Student: The target is a DksA C4-type domain-containing protein from Gammaproteobacteria: MPRDITHKKSHHNAQGPRAMTDDELISEFTRLAERDGKTVLEVGVVTWGGAHSHSPELSWKAFRQWSRPPTNERLAAAQMKALETSRFFRVCRHCKERVNAGHMLDQEICQSCAEKELGVTF

The starting binder is a nanobody, numbered sequentially along its chain: QVQLQESGGGLVQPGGSLRLSCAASGSISSIDRIGWYRQAPGKQREPVAISIRGRSLYYAEPVKGRFTISRDNAQNKVYLQMNSLKPEDTAVYYCWLWEYDDGAESWGQGTQVTVSS

The two are predicted to dock like this:
């Protein structure tokens, strides 16, 4: 599928490293897959792996499925719904940026803000 | 649902030490975020130290170098060693965990730490 080149900014002049627009989050953390004859929108959640893993991985979760490929409108609506789903993405209380749930320190503060505010290193 | 229970709080003089313990009702080896928060009178609850499974230990700036978090996955416990305690460390300390990919969060009941001469 061709990539949507429309730039929709929801995070004007985002602060700090790792700030991403909603379009960038969709591009990096959502995908379409074929499963059992259906088109599935999957959402990647950052995990830190099992015991002894030293790098982040994506754990892909099924979120929406269709018996036939969705229209662009239906896909965009599902992608926006994924961004609003707190087990996938959260908005940091400090910087106000939406981030992958695995990039949060806790439910309120993202890892980037924790590094700046709390001296936490990831 | 994992349940958490803190112990080890108490009254201590400035410069003293305490070790907080948190017992979990189930395995913590698969939990990515587990750690300690505190709430002083009239203030919001704030993070103190957070352990990320198999990866990193994180500390709030005011406690760096004085507090040490550790896990014992075999006993399903997490600890907070608090050294060089100051009056501003006085708070209720809470054990906490979060499984962010399914939204599960657990808090202990809290243990009071009072640093006073």
């Amino acid at each position: 599928m061709p990539r949507d080149i429309t730039h929709k900014k929801s995070h004007h002049n985002a602060q700090g490293p790792r700030a991403m627009t909603d379009d960038e989050l969709i591009s990096e953390f959502t995908r379409l897959a074929e499963r059992d004859g259906k088109t599935v929108l999957e959402v990647g959640v950052v995990t830190w792996g099992g015991a002894h893993s030293h790098s982040p991985e994506l754990s892909w979760k099924a979120f929406r499925q269709w018996s036939r490929p969705p229209t662009n409108e239906r896909l965009a609506a599902a992608q926006m719904k994924a961004l609003e789903t707190s087990r996938f993405f959260r908005v940091c209380r400090h910087c106000k940026e939406r981030v992958n749930a695995g990039h949060m320190l806790d439910q309120e503060i993202c890892q980037s803000c924790a590094e700046k505010e709390l001296g936490v290193t990831f | 649902q994992v349940q958490l229970q803190e112990s080890g709080g108490g009254l201590v003089q400035p410069g003293g030490s305490l070790r907080l313990s948190c017992a979990a009702s189930g395995s913590i080896s698969s939990i990515d975020r587990i750690g300690w928060y505190r709430q002083a009178p009239g203030k919001q609850r704030e993070p103190v130290a957070i352990s990320i499974r198999g990866r990193s230990l994180y500390y709030a700036e005011p406690v760096k170098g004085r507090f040490t978090i550790s896990r014992d996955n075999a006993q399903n416990k997490v600890y907070l060693q608090m050294n060089s305690l100051k009056p501003e460390d006085t708070a209720v300390y809470y054990c906490w965990l979060w499984e962010y990919d399914d939204g599960a969060e657990s808090w202990g009941q809290g243990t009071q730490v009072t640093v006073s001469s």

Which site are we considering?

Tutor: A target surface that includes the stretch V45 to G49, strand residues S59, K61 and R90, and the helices and loops from A101 to F122. All structures and outcomes here are computed, with none measured by experiment. Each mutant is compared with the incumbent, the best design so far.

Student: The starting binder has no reliable pose, so its R33, in CDR1, has no known partners. Could R33N weaken the interaction?

Tutor: Yes, it likely weakens it. The pose remains uncertain, so contacts cannot say why.

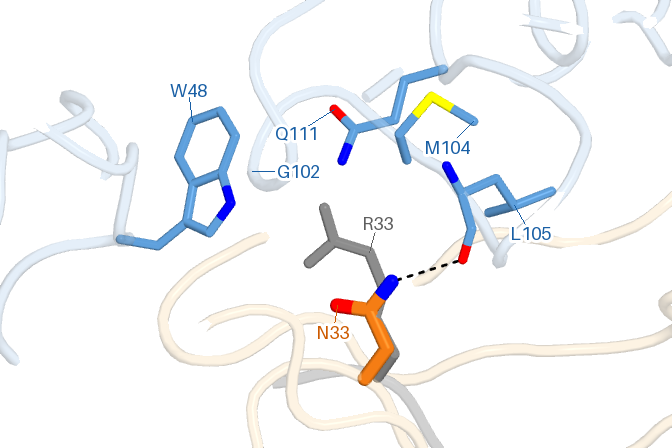
R33N near target W48, M104 and L105, with the old side chain gray, the new one orange and target residues blue. Dashes in these pictures mark polar contacts in a single prediction; the text counts only contacts that most of the models share.

Student: Binder W98, in CDR3, has no assignable contacts either. Is W98F deleterious to binding?

Tutor: Yes, it is predicted to be. Phenylalanine offers less surface than tryptophan, but without a dependable pose that explanation is a guess.

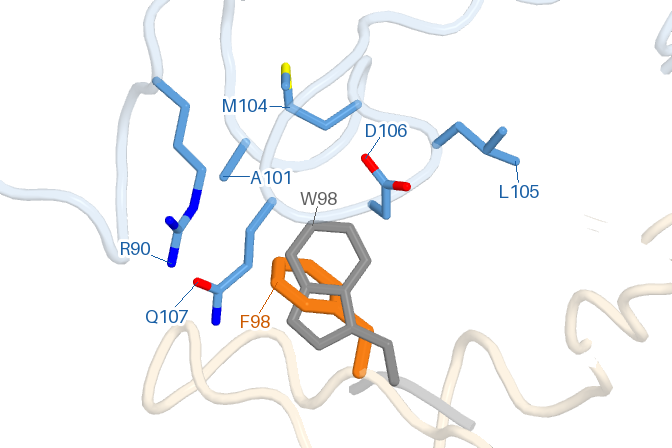
W98F near target R90, A101, M104 and Q107.

Student: The partners of G54, in CDR2, are also unknown. I wonder whether G54S makes this a weaker binder.

Tutor: It is predicted to be stronger, and becomes the incumbent. Serine makes no consistent target contact, so it may help by restricting a loop that glycine leaves flexible.

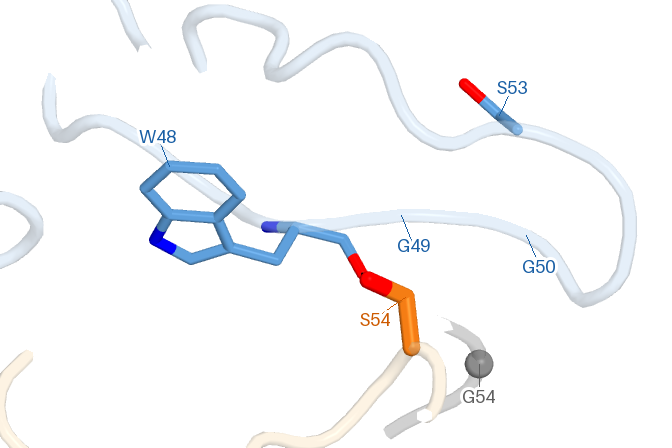
G54S near target W48, G49 and S53.

Student: In this incumbent, CDR3's Y100 rests on target V45, A101 and G102 and hydrogen-bonds to the V46 backbone. Does Y100V raise, lower or preserve binding?

Tutor: It raises predicted binding and is kept. Valine touches only A101. Perhaps a compact side chain lets the loop settle better than the bulky ring does, despite the lost contacts.

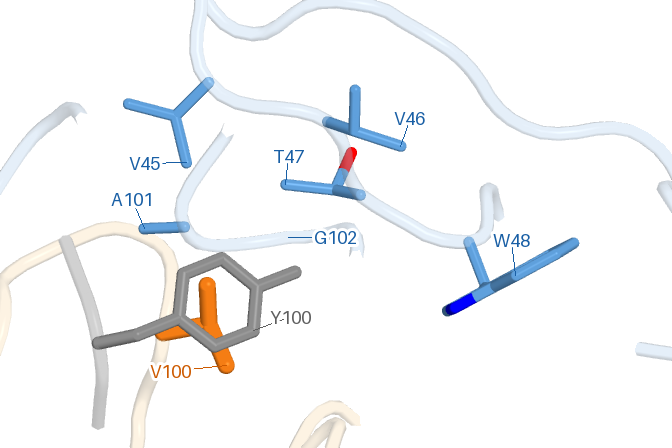
Y100V near target V45, V46, A101 and G102.

Student: Binder R33 hydrogen-bonds to the backbone of target G102, M104 and L105. R53, in CDR2, lies against target W48 and bonds to its backbone. Could R33N with R53I weaken the interaction?

Tutor: Yes, the prediction is far weaker, with no reliable pose left. Asparagine has less reach and isoleucine's side chain cannot hydrogen-bond, so two anchors may be disturbed at once.

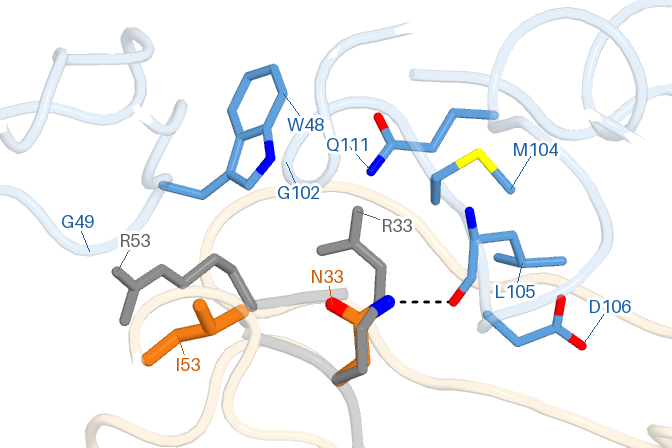
R33N and R53I near target W48, G102, M104 and L105.

Student: Neither R55 in CDR2 nor D102 in CDR3 holds a steady target contact. Is R55K with D102E deleterious?

Tutor: No, it is predicted to be advantageous, and both carry forward. K55 has no steady partner in this model, while E102 forms a salt bridge with target K61. Glutamate's extra reach plausibly helps, though the two mutations are not separated.

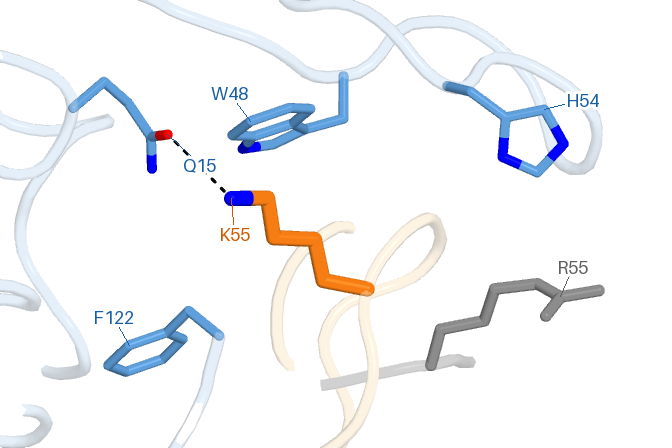
R55K near target W48, H54 and F122.

Student: CDR2's I52 sits against target W48 and F122. Can you tell me whether I52F makes a weaker binder?

Tutor: Yes, weaker in the prediction. The ring touches target L105 instead, and binder W98 loses target A101. The larger side chain may displace the surrounding packing.

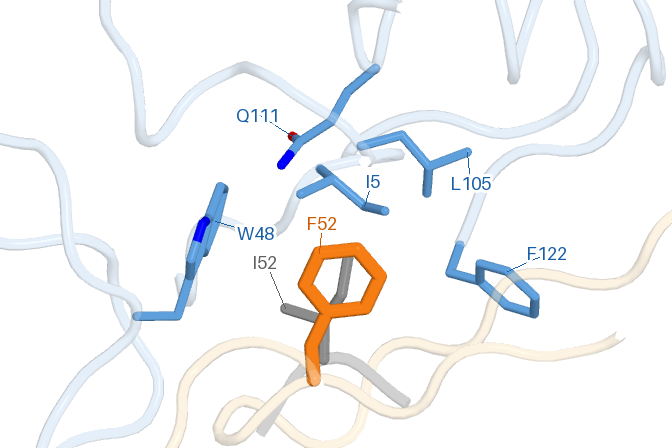
I52F near target W48, L105 and F122.

Student: Binder S54 now touches target W48 and hydrogen-bonds to the backbone of target S53. Indicate whether S54Y raises, lowers or preserves binding.

Tutor: It roughly preserves predicted binding, so serine stays. Tyrosine rests on target G49, perhaps trading one modest contact for another. Both outdo or appear to match what glycine offers, suggesting that size matters little here.

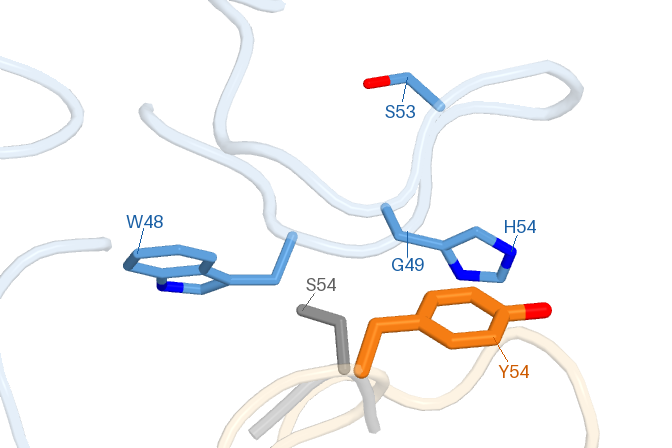
S54Y near target W48, G49 and S53.

Student: L57, in CDR2, only grazes target V120 and T121. Could L57E weaken the interaction?

Tutor: Unlikely; it should strengthen it, and this is the new incumbent. Glutamate just brushes target T121 and F122, so contacts do not explain the gain. A charged group may suit a largely exposed position.

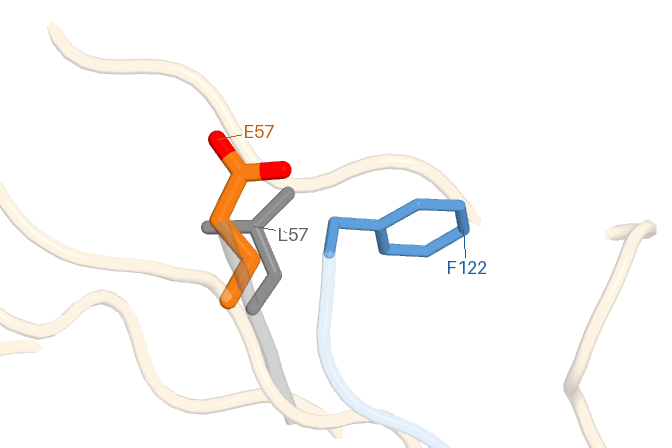
L57E near target F122.

Student: CDR1's D32 lightly touches target T47 and W48. Binder K55 now lies on W48 and hydrogen-bonds to target Q111. Is D32S with K55H deleterious?

Tutor: Yes, severely so in the prediction. Neither replacement keeps a steady contact. Histidine may lack lysine's reach, but serine also removes a charge, so the blame cannot be divided.

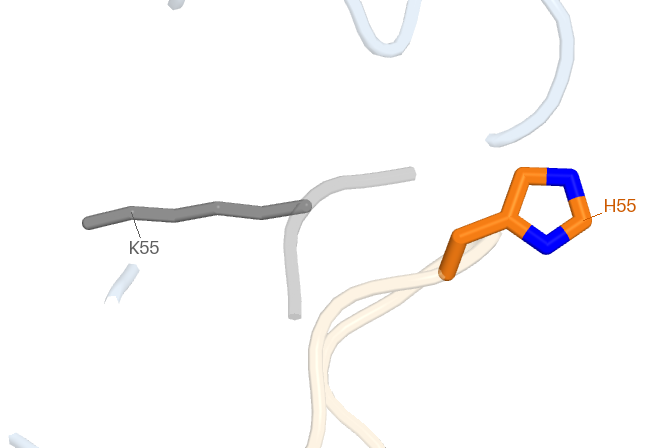
K55H, with the old binder laid onto the new pose and no target residue close enough to draw.

Student: CDR2's Y58 leans on target L105 and A114, while CDR3's G103 skims target R87. I wonder whether Y58W with G103K makes a weaker binder.

Tutor: Much weaker, by prediction. W58 keeps both partners, and the K103 backbone bonds to target Q107. However, binder D101 loses its hold on target T47, S59 and R87. Replacing glycine may reshape CDR3, though the larger ring could also contribute.

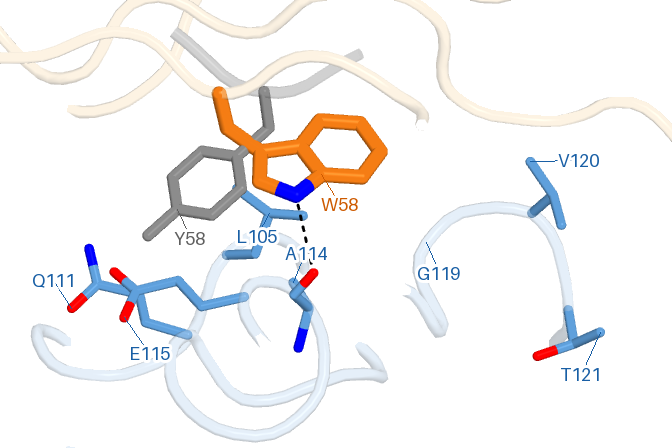
Y58W near target L105, Q111, A114 and E115.

Student: Binder W98 covers target R90, A101, M104, D106 and Q107, and V100 touches A101. Does W98L with V100S raise, lower or preserve binding?

Tutor: It lowers predicted binding. Leucine retains only Q107, and serine has no steady partner. Binder D32 gains contacts with target W48, but D101 loses target V45 and T47. The smaller side chains probably leave this patch poorly covered.

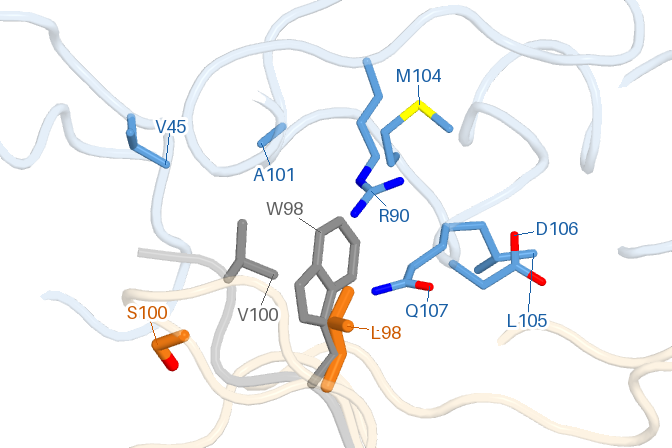
W98L and V100S near target R90, A101, M104 and Q107.

Student: CDR2's S56 grazes target F122, and V100 still touches target A101. Could S56L with V100I weaken the interaction?

Tutor: Yes, it likely does. Isoleucine keeps A101 and leucine reaches target W48, but binder K55 loses W48, and D101 loses target V45 and T47. Added bulk may push useful neighbours aside.

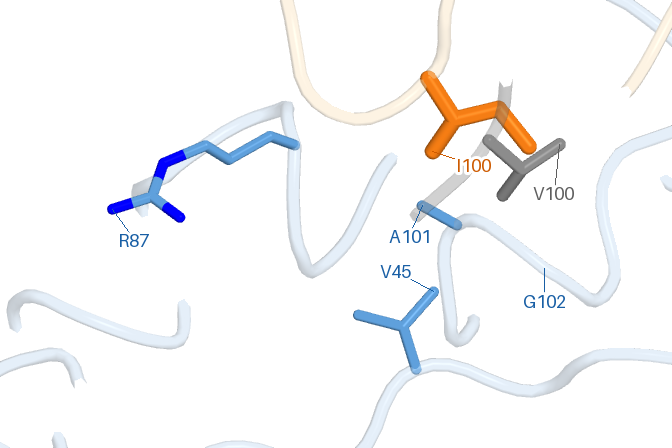
V100I near target V45, R87, A101 and G102.

Student: Binder R33 still bonds to the backbone of target G102, M104 and L105. Is R33N alone deleterious in this incumbent?

Tutor: Yes, predicted binding drops sharply. Asparagine holds only L105. Binder W98 gains contact with L105, but D101 loses its backbone bond to target R87. In this setting, the shorter side chain apparently cannot replace arginine's network.

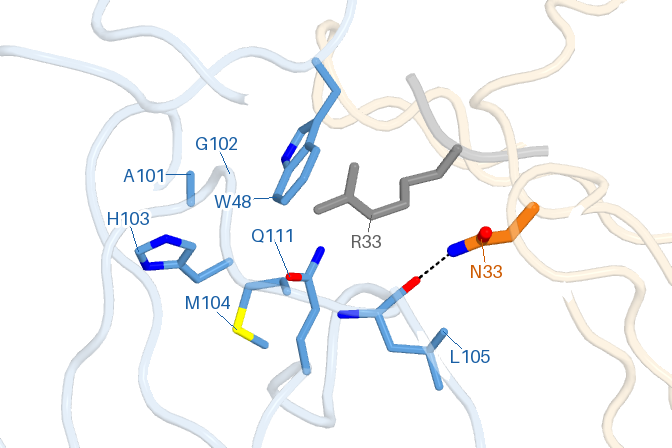
R33N near target G102, M104 and L105.

Student: CDR2's Y59 just brushes target V120, and V100 rests on target A101. Would Y59N with V100A make a weaker binder?

Tutor: Yes, the models predict so. N59 grazes target L118 and V120, and alanine keeps A101. Binder D32 gains target W48, while D101 loses T47 and its backbone bond to R87. Alanine may support the loop less well, though Y59N could be responsible.

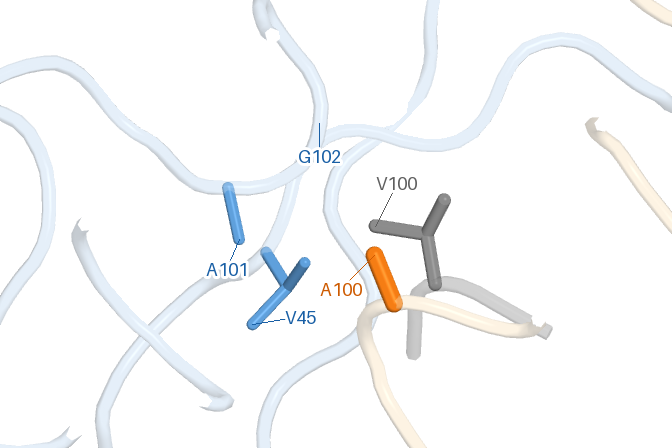
V100A near target V45, A101 and G102.

Student: Binder Y58 contacts target L105 and A114, while CDR3's E99 has no steady partner. Indicate whether Y58F with E99D raises, lowers or preserves binding.

Tutor: It raises predicted binding, and both are kept. F58 retains those partners, suggesting the hydroxyl is dispensable, and D99 remains unpaired. Framework E61 gains target G119, while binder D101 exchanges packing on target V45 and K61 for a backbone bond to K61. Either mutation could drive the gain.

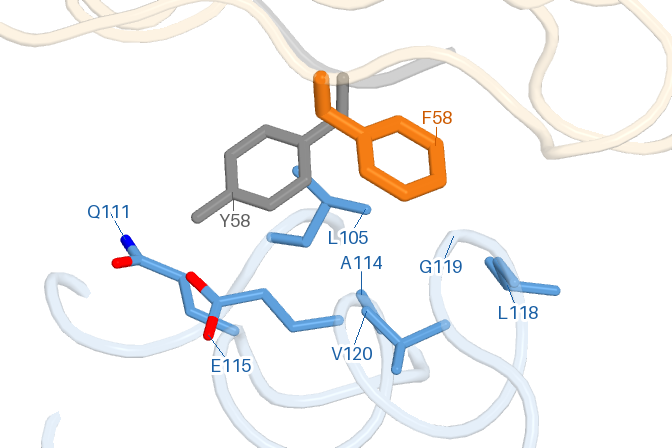
Y58F near target L105, Q111, A114 and E115.

Student: Binder R33 keeps its bonds to the backbone of target G102, M104 and L105, and S56 has no steady contact. Could R33N with S56G weaken the interaction?

Tutor: Unlikely; it should strengthen it, and both carry forward. N33 bonds to the M104 and L105 backbone, and G56 has no steady partner. Binder D32 gains packing and a backbone bond at target W48, and I52 gains L105, though E61 loses G119. Since R33N fares badly earlier, glycine's flexibility or the intervening Y58F and E99D may allow a fit that suits asparagine.

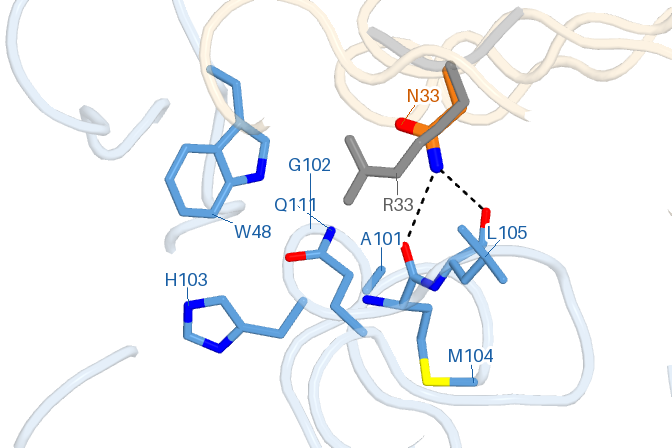
R33N near target W48, G102, M104 and L105.

Student: Which design is best overall?

Tutor: That last mutant, predicted to bind far better than the start and with a confident interface. It carries R33N, G54S, R55K, S56G, L57E, Y58F, E99D, Y100V and D102E: QVQLQESGGGLVQPGGSLRLSCAASGSISSIDNIGWYRQAPGKQREPVAISIRSKGEFYAEPVKGRFTISRDNAQNKVYLQMNSLKPEDTAVYYCWLWDVDEGAESWGQGTQVTVSS

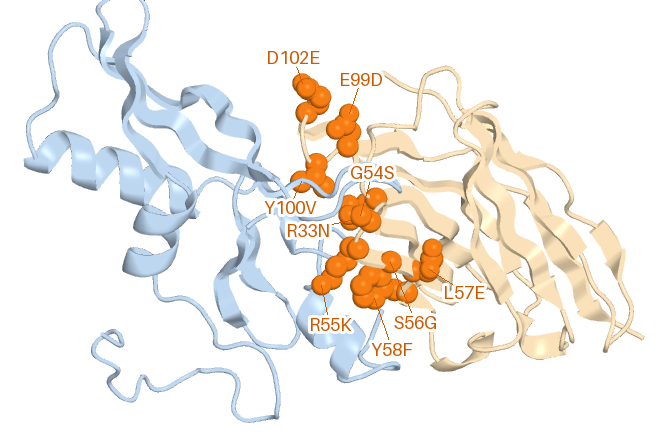
The final complex, with the target pale blue, the binder pale orange and the side chains that differ from the start as orange spheres.

Student: What does this target want from a binder?

Tutor: The predictions favor broad packing edged with polar anchors. Binder W98 spans target R90, A101, M104, D106 and Q107, with compact V100 beside it on A101. Aliphatic I50 and I52 and aromatic F58 gather on target L105, while D32, I52, R53 and K55 surround target W48.

Binder position 33 needs a hydrogen-bond donor for the backbone of target M104 and L105; arginine serves in the earlier designs, and asparagine is favored only in the final setting. Charges pair up too: binder K55 with target E115, and the acidic D101 and E102 with target K61. D101 also bonds to target S59 and R87, and binder Y37 and E105 to target D106 and Q107.

The predictions argue against shrinking W98, putting phenylalanine at 52 or restoring tyrosine at 100. With less certainty, because they come paired, they also disfavor other replacements for V100, losing R53 or K55, and adding bulk at 56, 58 or 103. Several losing mutants loosen D101 without mutating it, so a new contact is worth little if it unsettles an existing anchor.